Student: The site on this peptide deformylase, from a candidate-phyla bacterium, is a greasy helical stretch with lysines and arginines toward one end. How can a helical minibinder cover the hydrocarbon while satisfying the charges?

The target is: MQPPLVIATIAPLYRHFAFYIFRFAFLSVFPILTGSDNPVLRRKVTNVTKVTKETLQLIKNLETTLRHVGGLGLAAPQIGVSSSVCIARFAGKLHTLINPSITWKSEETDFADEGCLSLPDLTVTVERPTKITVKYLDARGRPQERRLTGWDARVVQHETDHLRNILICDFPQISGTAVHVLPSSAEVV

The starting binder is: DDDFDLDAFDFNPNMSPEDAEKLIKMLKENFEQFVKLYDRYEKAMNDPDDFDDDAIDEVLELDEEVEKAMEKTMQMFQILFKIAQ

Here is the predicted structure of the unmutated complex.
Amino acid sequence: MQPPLVIATIAPLYRHFAFYIFRFAFLSVFPILTGSDNPVLRRKVTNVTKVTKETLQLIKNLETTLRHVGGLGLAAPQIGVSSSVCIARFAGKLHTLINPSITWKSEETDFADEGCLSLPDLTVTVERPTKITVKYLDARGRPQERRLTGWDARVVQHETDHLRNILICDFPQISGTAVHVLPSSAEVV
Amino acid sequence: DDDFDLDAFDFNPNMSPEDAEKLIKMLKENFEQFVKLYDRYEKAMNDPDDFDDDAIDEVLELDEEVEKAMEKTMQMFQILFKIAQ
Repeated sequence: MQPPLVIATIAPLYRHFAFYIFRFAFLSVFPILTGSDNPVLRRKVTNVTKVTKETLQLIKNLETTLRHVGGLGLAAPQIGVSSSVCIARFAGKLHTLINPSITWKSEETDFADEGCLSLPDLTVTVERPTKITVKYLDARGRPQERRLTGWDARVVQHETDHLRNILICDFPQISGTAVHVLPSSAEVV
Repeated sequence: DDDFDLDAFDFNPNMSPEDAEKLIKMLKENFEQFVKLYDRYEKAMNDPDDFDDDAIDEVLELDEEVEKAMEKTMQMFQILFKIAQ
């Protein structure tokens, strides 16, 4: 089949396929709310009592939005939903955490640079426990308990802070200055 | 046997007209499968009034299947657009 005929044959199919992409994926991409004073980022979240259609749609919206914008995690308040749900990448894959609760933290801490999708152009050096135990419900509503270390522990602490209305700009400035995102060492969480 | 391995597909700029037609046929078949999976996902998500464990599992499994089918279909379009250049 010659190139012009290839285009003429597949273009209607691609237009039809693009309609499904729009319905399945694009309508699930949400704007990230920004600003340290954004009232939605500071609003109390509601716990999830059971997995509903709305819960499943929220999880899809979080996952699809994070895939589109990039990063290691995303919390429901960042896309305008005041629910105790976040997603976080740890142990090599993306996890859903419903009603996460950090039940134990190590005394040992370390420092690392963190960025946040809701605070563009800001990097903050944040001191956090190096190890945690977190309890949560997975996307199926099943209880989970995980011991996490290192970056995995840091990512989950960052995302659970969002569900407690805490942003990285709230942390003490150990060096006395905020660091802007341009340093390549910062990870967007 | 309709598993299309896009990574194994070696695209020659001098592909025959018959090879392009075969790839378009495979695209149409994959797109039909994607639409069927999408319709099942929509029903699984929207038809139940209450979500028990089986209903939740079905939605999550279909979401993964739809995403995989969508990615495969997109890759086939990308190959065909490259031929058309």

Tutor: We can compare substitutions with the parent sequence, the best design so far. All structures and binding verdicts here come from computed models of the interface, not measurements. Substituted residues are always the binder's, and the partners they touch are the target's.

Student: Ile24, in the binder's first helix, touches target Met1, Thr9 and Ile10. Does Ile24→Val make a better binder?

Tutor: No, it is predicted to be no different, so the parent stays. Valine loses Thr9 but keeps the others, suggesting that the missing carbon matters little.

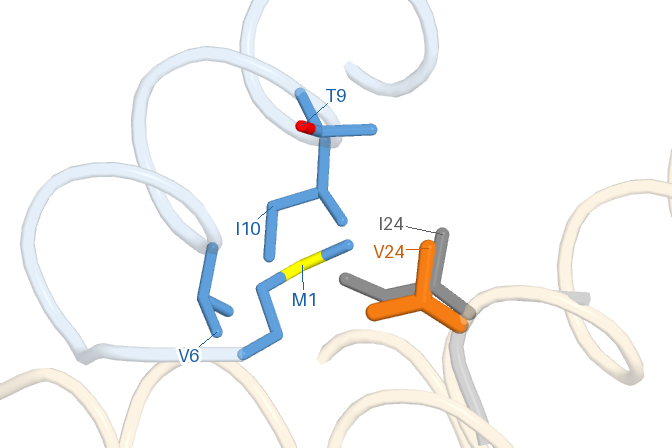
Ile24→Val beside target Met1, Thr9 and Ile10, with the old side chain gray, the new orange and the target blue. The close-ups each come from a single predicted structure, whose polar contacts are dashed; only those that persist from model to model count as bonds in the text.

Student: Would Phe31→Leu, Asp57→Ala, Leu60→Met and Met70→Ile together mature affinity? Phe31 touches target His16, Phe17 and Tyr20, and Asp57 pairs with Arg140. Leu60 meets Leu56, Ala139 and Arg140, while Met70 meets Phe17, Ile21 and Phe24.

Tutor: No, predicted affinity stays flat. Leu31 touches target Leu13 and Phe17, Ala57 forfeits the salt bridge, Met60 keeps only Ala139, and Ile70 retains methionine's partners. Preserved hydrophobic cover may cushion the losses.

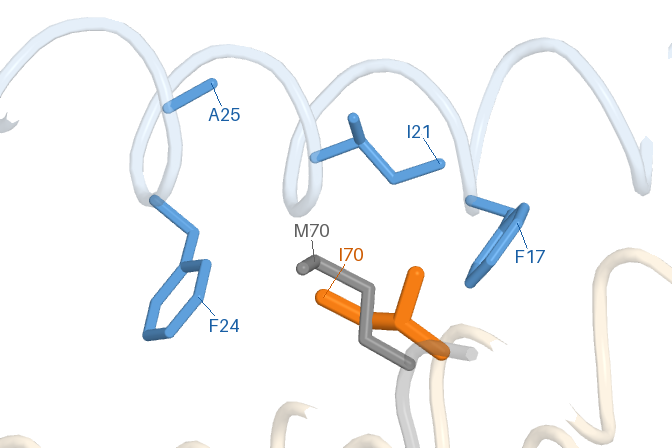
Met70→Ile with target Phe17, Ile21 and Phe24.

Student: Up, down or flat after Tyr38→Ser, Met45→Lys, Leu60→Arg and Ala84→Gly? Tyr38 lies against target Tyr20 and Phe24 and hydrogen-bonds to Arg23. Met45 touches Leu56 and Gln57, Leu60 sits as before, and Ala84 meets Val6 and Ile7.

Tutor: Flat, by prediction. Ser38 still bonds to target Arg23, Lys45 bonds to Gln57, Arg60 pairs with Glu63, and Gly84 makes only glancing contact. Polar gains may offset lost packing.

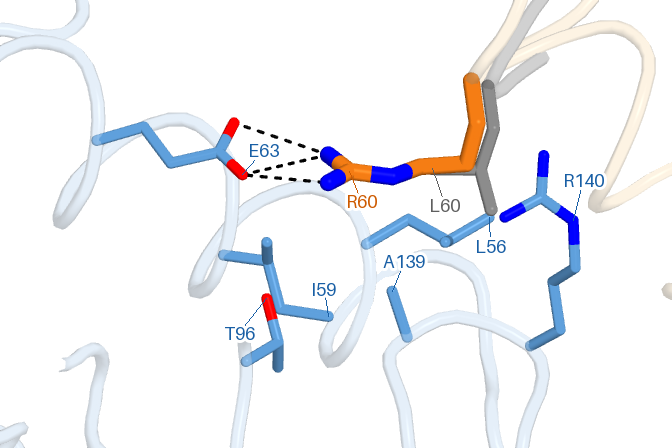
Leu60→Arg with target Leu56, Glu63, Ala139 and Arg140.

Student: Met74, in the second helix, rests against target Phe17. Is Met74→Lys deleterious?

Tutor: No, it is predicted to be neutral. Lysine still touches the ring, probably because its hydrocarbon stem can stand in for methionine.

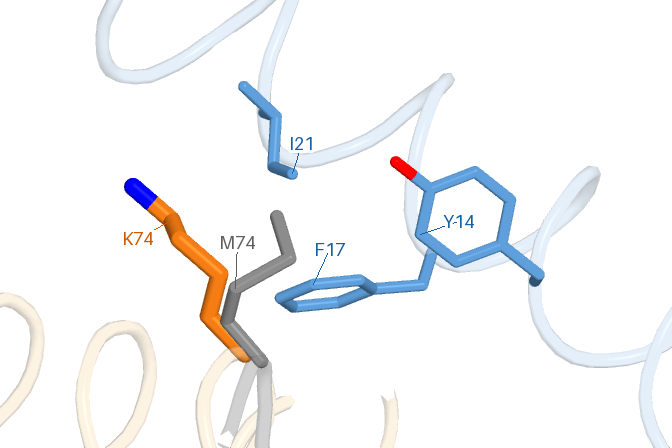
Met74→Lys with target Tyr14, Phe17 and Ile21.

Student: Do Glu21→Lys, Ile24→Tyr, Phe51→Trp and Phe77→Ser improve the binder? Glu21 and Ile24 both touch target Met1, the loop's Phe51 meets Lys53 and Leu56, and Phe77 meets Leu13, Tyr14 and Phe17.

Tutor: No, the prediction is far worse. Lys21 and Tyr24 lose target Met1, Trp51 keeps its partners, and Ser77 retains only Tyr14. Uncovering hydrophobic surface is a plausible cost, though no substitution is isolated.

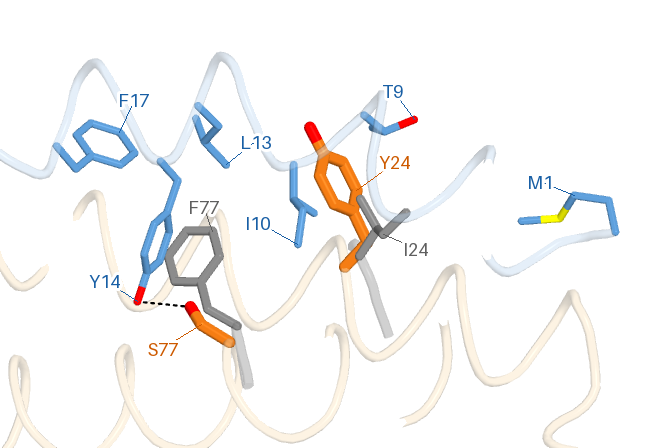
Ile24→Tyr and Phe77→Ser with target Ile10, Leu13, Tyr14 and Phe17.

Student: Would Phe34→Trp, Tyr41→His, Met45→Ser and Ile56→Trp mature affinity? Phe34 touches target Phe17 and Tyr20, Tyr41 touches Phe24, Met45 meets Leu56 and Gln57, and Ile56 meets Val51 and Arg140.

Tutor: No, predicted affinity erodes sharply. The complex is too uncertain to read contacts from, so crowding by the tryptophans is only a guess.

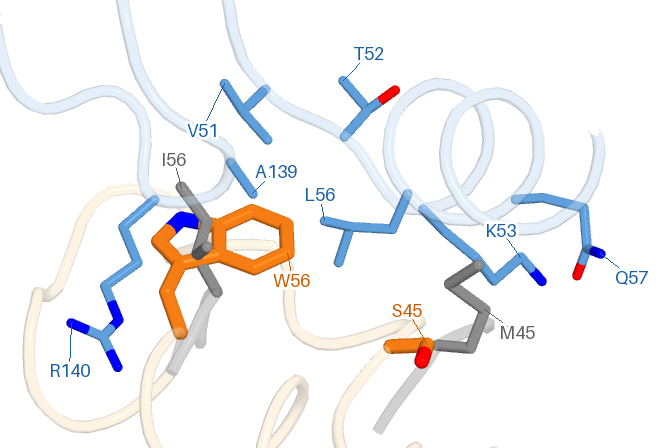
Ile56→Trp and Met45→Ser with target Val51, Leu56, Gln57 and Arg140.

Student: Met45 again, against target Leu56 and Gln57. Up, down or flat after Met45→Arg alone?

Tutor: Up in the prediction, making this the parent sequence. Arginine hydrogen-bonds to target Gln57, and binder Ile56 gains contact with Leu56, although binder Tyr38 loses its bond to Arg23. A long hydrogen-bond donor seems to suit this spot. Lysine made that bond without a net gain, but amid other substitutions.

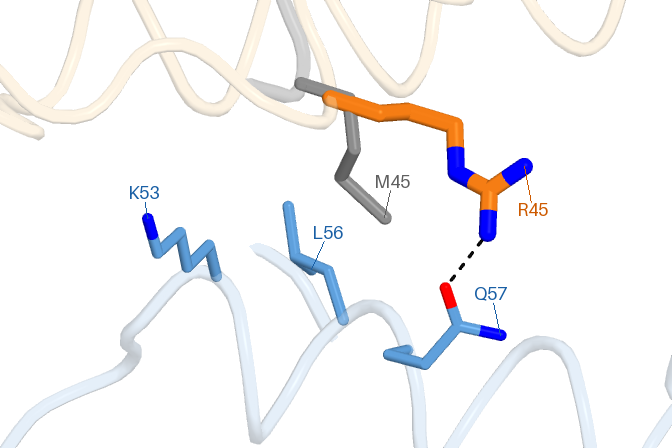
Met45→Arg with target Lys53, Leu56 and Gln57.

Student: Are Pro17→Met, Leu27→Ala, Tyr38→Phe and Val66→Leu deleterious? Pro17 shares a backbone hydrogen bond with target Met1, Leu27 touches Ile10, Tyr38 meets Tyr20 and Phe24, and Val66 meets Phe24.

Tutor: Yes, they are predicted to weaken binding. Met17 trades the bond for contact with target Gln2, and Ala27 leaves Ile10, while Phe38 and Leu66 keep their aromatic partners. The losses at 17 and 27 are suspects, but unproven.

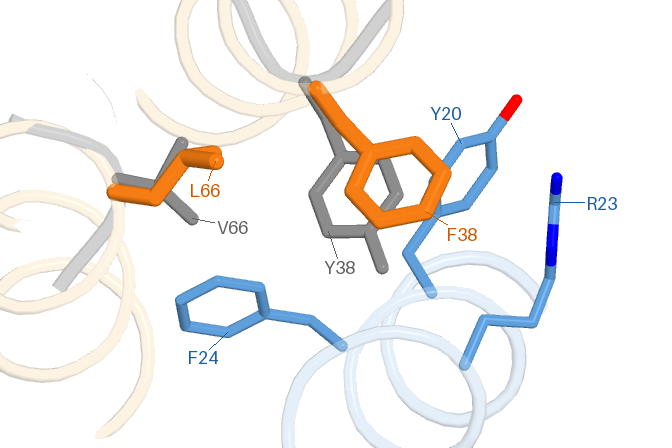
Tyr38→Phe and Val66→Leu with target Tyr20, Arg23 and Phe24.

Student: Asp63 touches target Phe24 and forms a salt bridge with Lys60. Does Asp63→Asn make a better binder?

Tutor: No, it is modelled as no different. Asparagine keeps Phe24 and hydrogen-bonds to Lys60, so the charge itself appears dispensable.

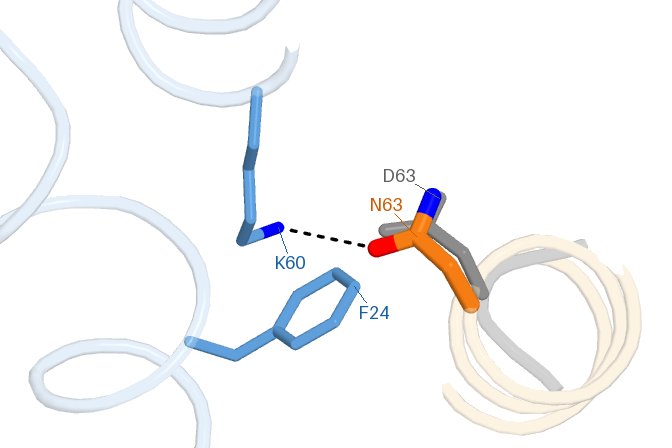
Asp63→Asn with target Phe24 and Lys60.

Student: Would Pro17→Asp, Pro48→Ala, Glu58→Leu and Gln78→Lys mature affinity? Pro17 bonds to target Met1, Pro48 grazes Lys53, and the others lack a stable partner.

Tutor: No, predicted affinity erodes. Asp17 still bonds to target Met1, Ala48's backbone bonds to Lys53, and Leu58 and Lys78 remain unengaged. However, binder Phe51 loses Thr52, Lys53 and Leu56. Removing the proline may have reshaped that loop.

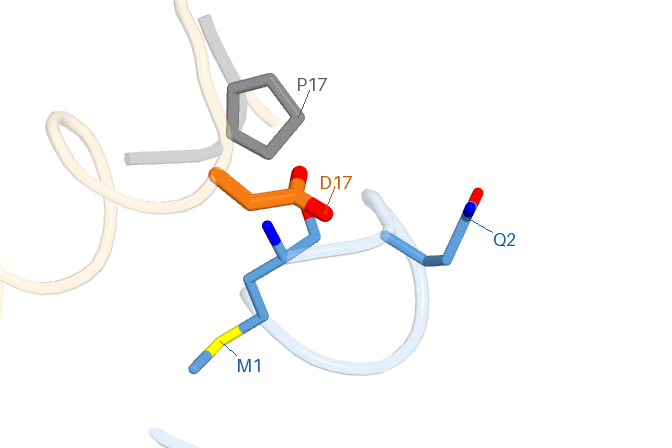
Pro17→Asp with target Met1 and Gln2.

Student: Up, down or flat after Glu21→Asp, Leu27→Tyr, Asn46→Phe and Leu80→Arg? Glu21 touches target Met1, both leucines touch Ile10, and Asn46 skims Lys53.

Tutor: Far down, by prediction. Tyr27 keeps target Ile10, but Asp21 and Phe46 make only faint contact, and Arg80 has no lasting partner. Binder Phe81 also loses Ile10. Putting a charge beside that greasy patch may contribute.

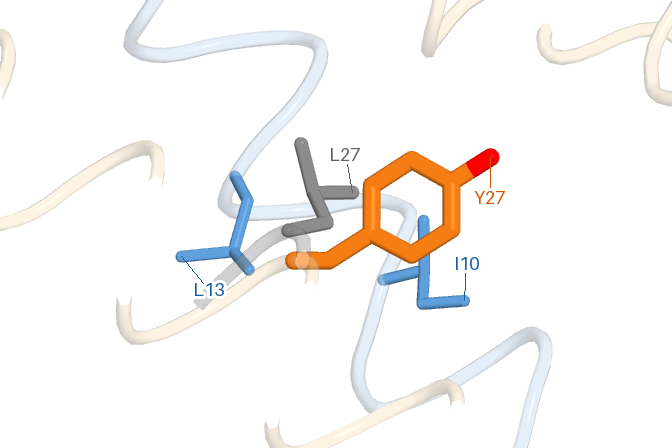
Leu27→Tyr with target Ile10 and Leu13.

Student: Phe77 lies against target Leu13, Tyr14 and Phe17. Is Phe77→Tyr deleterious?

Tutor: Yes, predicted binding is far worse. Tyrosine keeps those partners and adds hydrogen bonds to the backbone of Leu13 and Tyr14, so contacts alone don't explain it. Perhaps burying a hydroxyl against an already hydrogen-bonded helix costs more than it returns.

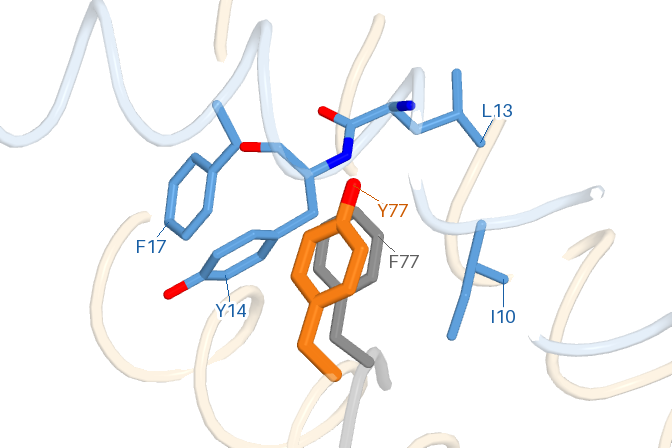
Phe77→Tyr with target Ile10, Leu13, Tyr14 and Phe17.

Student: Ile83 has no regular contact with the target. Does Ile83→Leu make a better binder?

Tutor: No, the prediction is about the same. Leucine also stays off the interface, which probably explains it.

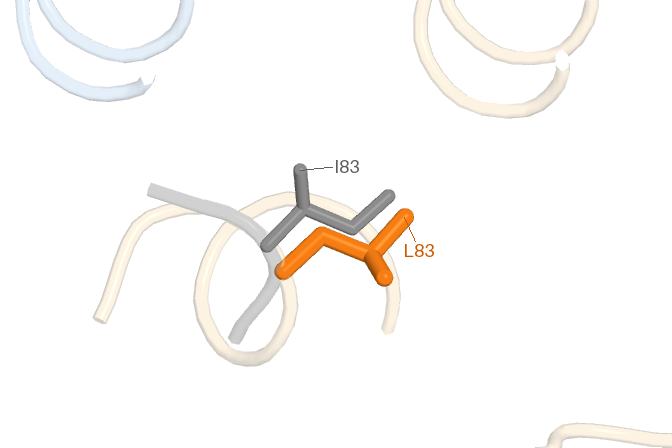
Ile83→Leu, with no target residue near enough to draw.

Student: Back to Asp63, beside target Phe24 and paired with Lys60. Would Asp63→Tyr mature affinity?

Tutor: No, predicted affinity erodes severely. The ring touches both residues but makes no polar bond to Lys60. Since asparagine was tolerated, bulk or the missing bond is a likelier cause than lost charge.

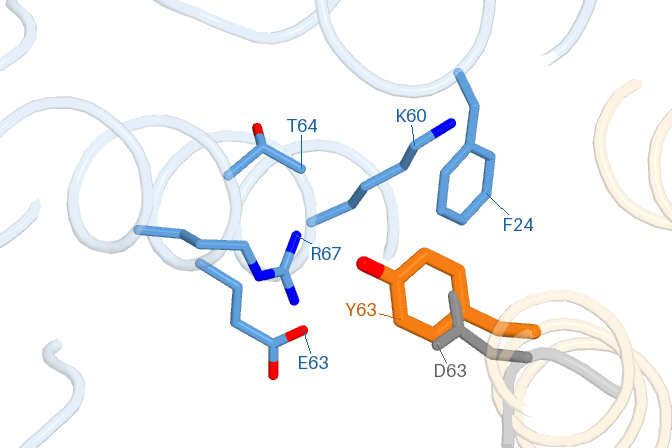
Asp63→Tyr with target Phe24, Lys60 and Glu63.

Student: Up, down or flat after Phe31→Ile, Glu61→Asp, Glu67→Trp and Ala84→Gly? Phe31 touches target Leu13, His16, Phe17 and Tyr20, and Glu61 grazes Arg140. Glu67 meets Phe24 and pairs with Arg67, while Ala84 touches Pro3, Val6 and Ile7.

Tutor: Up in the prediction, and all four pass into the parent sequence. Trp67 gives up the salt bridge but lies against target Phe24, Ala25 and Arg67, and Asp61 pairs with Arg140. Ile31 keeps only Leu13, and Gly84 merely brushes the target. The broad ring and new ion pair may outweigh the losses, but credit cannot be divided.

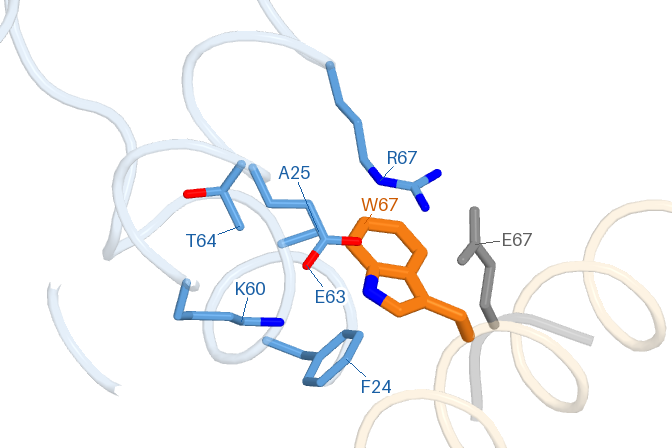
Glu67→Trp with target Phe24, Ala25 and Arg67.

Student: Ala55 has no steady partner on the target. Is Ala55→Thr deleterious?

Tutor: No, it is computed to be neutral, and the parent stays. Threonine finds no partner either, so little change makes sense.

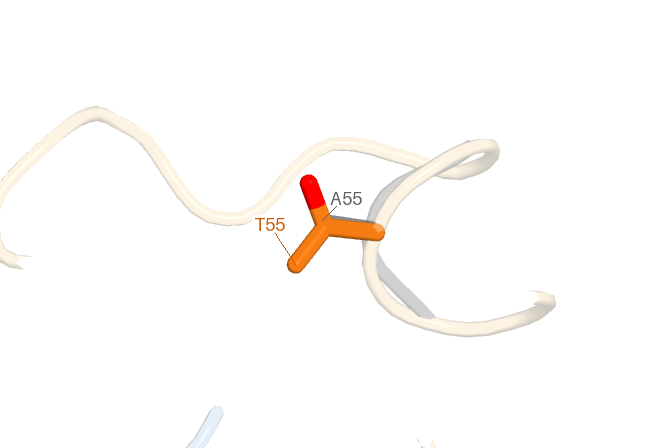
Ala55→Thr, with no target residue within drawing range.

Student: Phe81 touches target Ile7, Ile10 and Tyr14. Does Phe81→Ile make a better binder?

Tutor: No, it is predicted to be no different, so Phe81 remains. Isoleucine only skims Ile7 and Ile10, while binder Leu27 gains Leu13. The ring appears dispensable here.

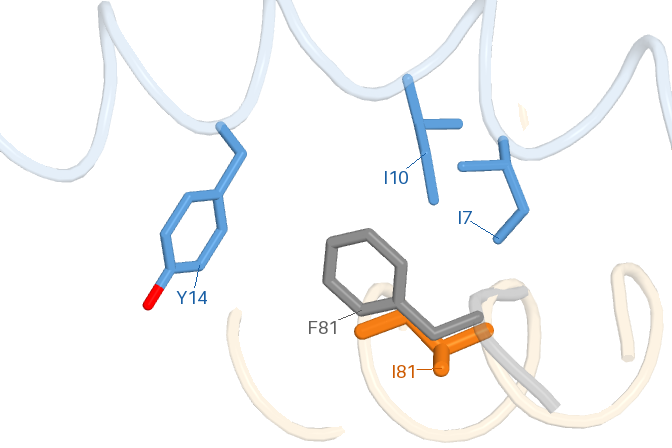
Phe81→Ile with target Ile7, Ile10 and Tyr14.

Student: Which design comes out best overall?

Tutor: The one carrying Met45→Arg, Phe31→Ile, Glu61→Asp, Glu67→Trp and Ala84→Gly. It is predicted to bind far better than the start, with a confidently modelled interface.

Its sequence is: DDDFDLDAFDFNPNMSPEDAEKLIKMLKENIEQFVKLYDRYEKARNDPDDFDDDAIDEVLDLDEEVWKAMEKTMQMFQILFKIGQ

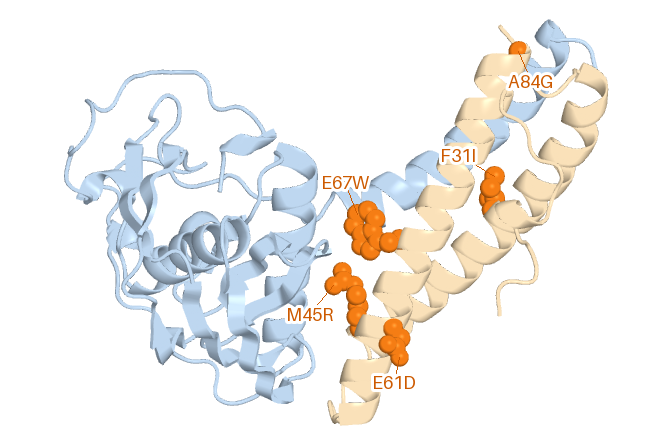
The whole final complex, with the target pale blue, the binder pale orange and side chains that differ from the start as orange spheres.

Student: So what does this target want?

Tutor: The predictions favor hydrophobic cover along the target helix from Ile10 to Phe24. Binder Phe77 is the clearest requirement, with Ile24 and Leu80 against target Ile10, Phe34 and Met70 against Phe17, and Tyr38, Tyr41 and Trp67 around Phe24. Binder Phe51, Ile56 and Leu60 cover target Leu56.

At the polar end, they favor binder Arg45 reaching target Gln57, a small hydrogen-bonding residue at 63 facing Lys60, and, less certainly, aspartate at 61 facing Arg140. Positions 24, 55, 74, 81 and 83 allow some variation.

They argue against tyrosine at 63 or 77, even where it adds hydrogen bonds. On weaker evidence from grouped substitutions, they also disfavor charge at 80, tryptophans at 34 and 56, and replacing the prolines at 17 and 48.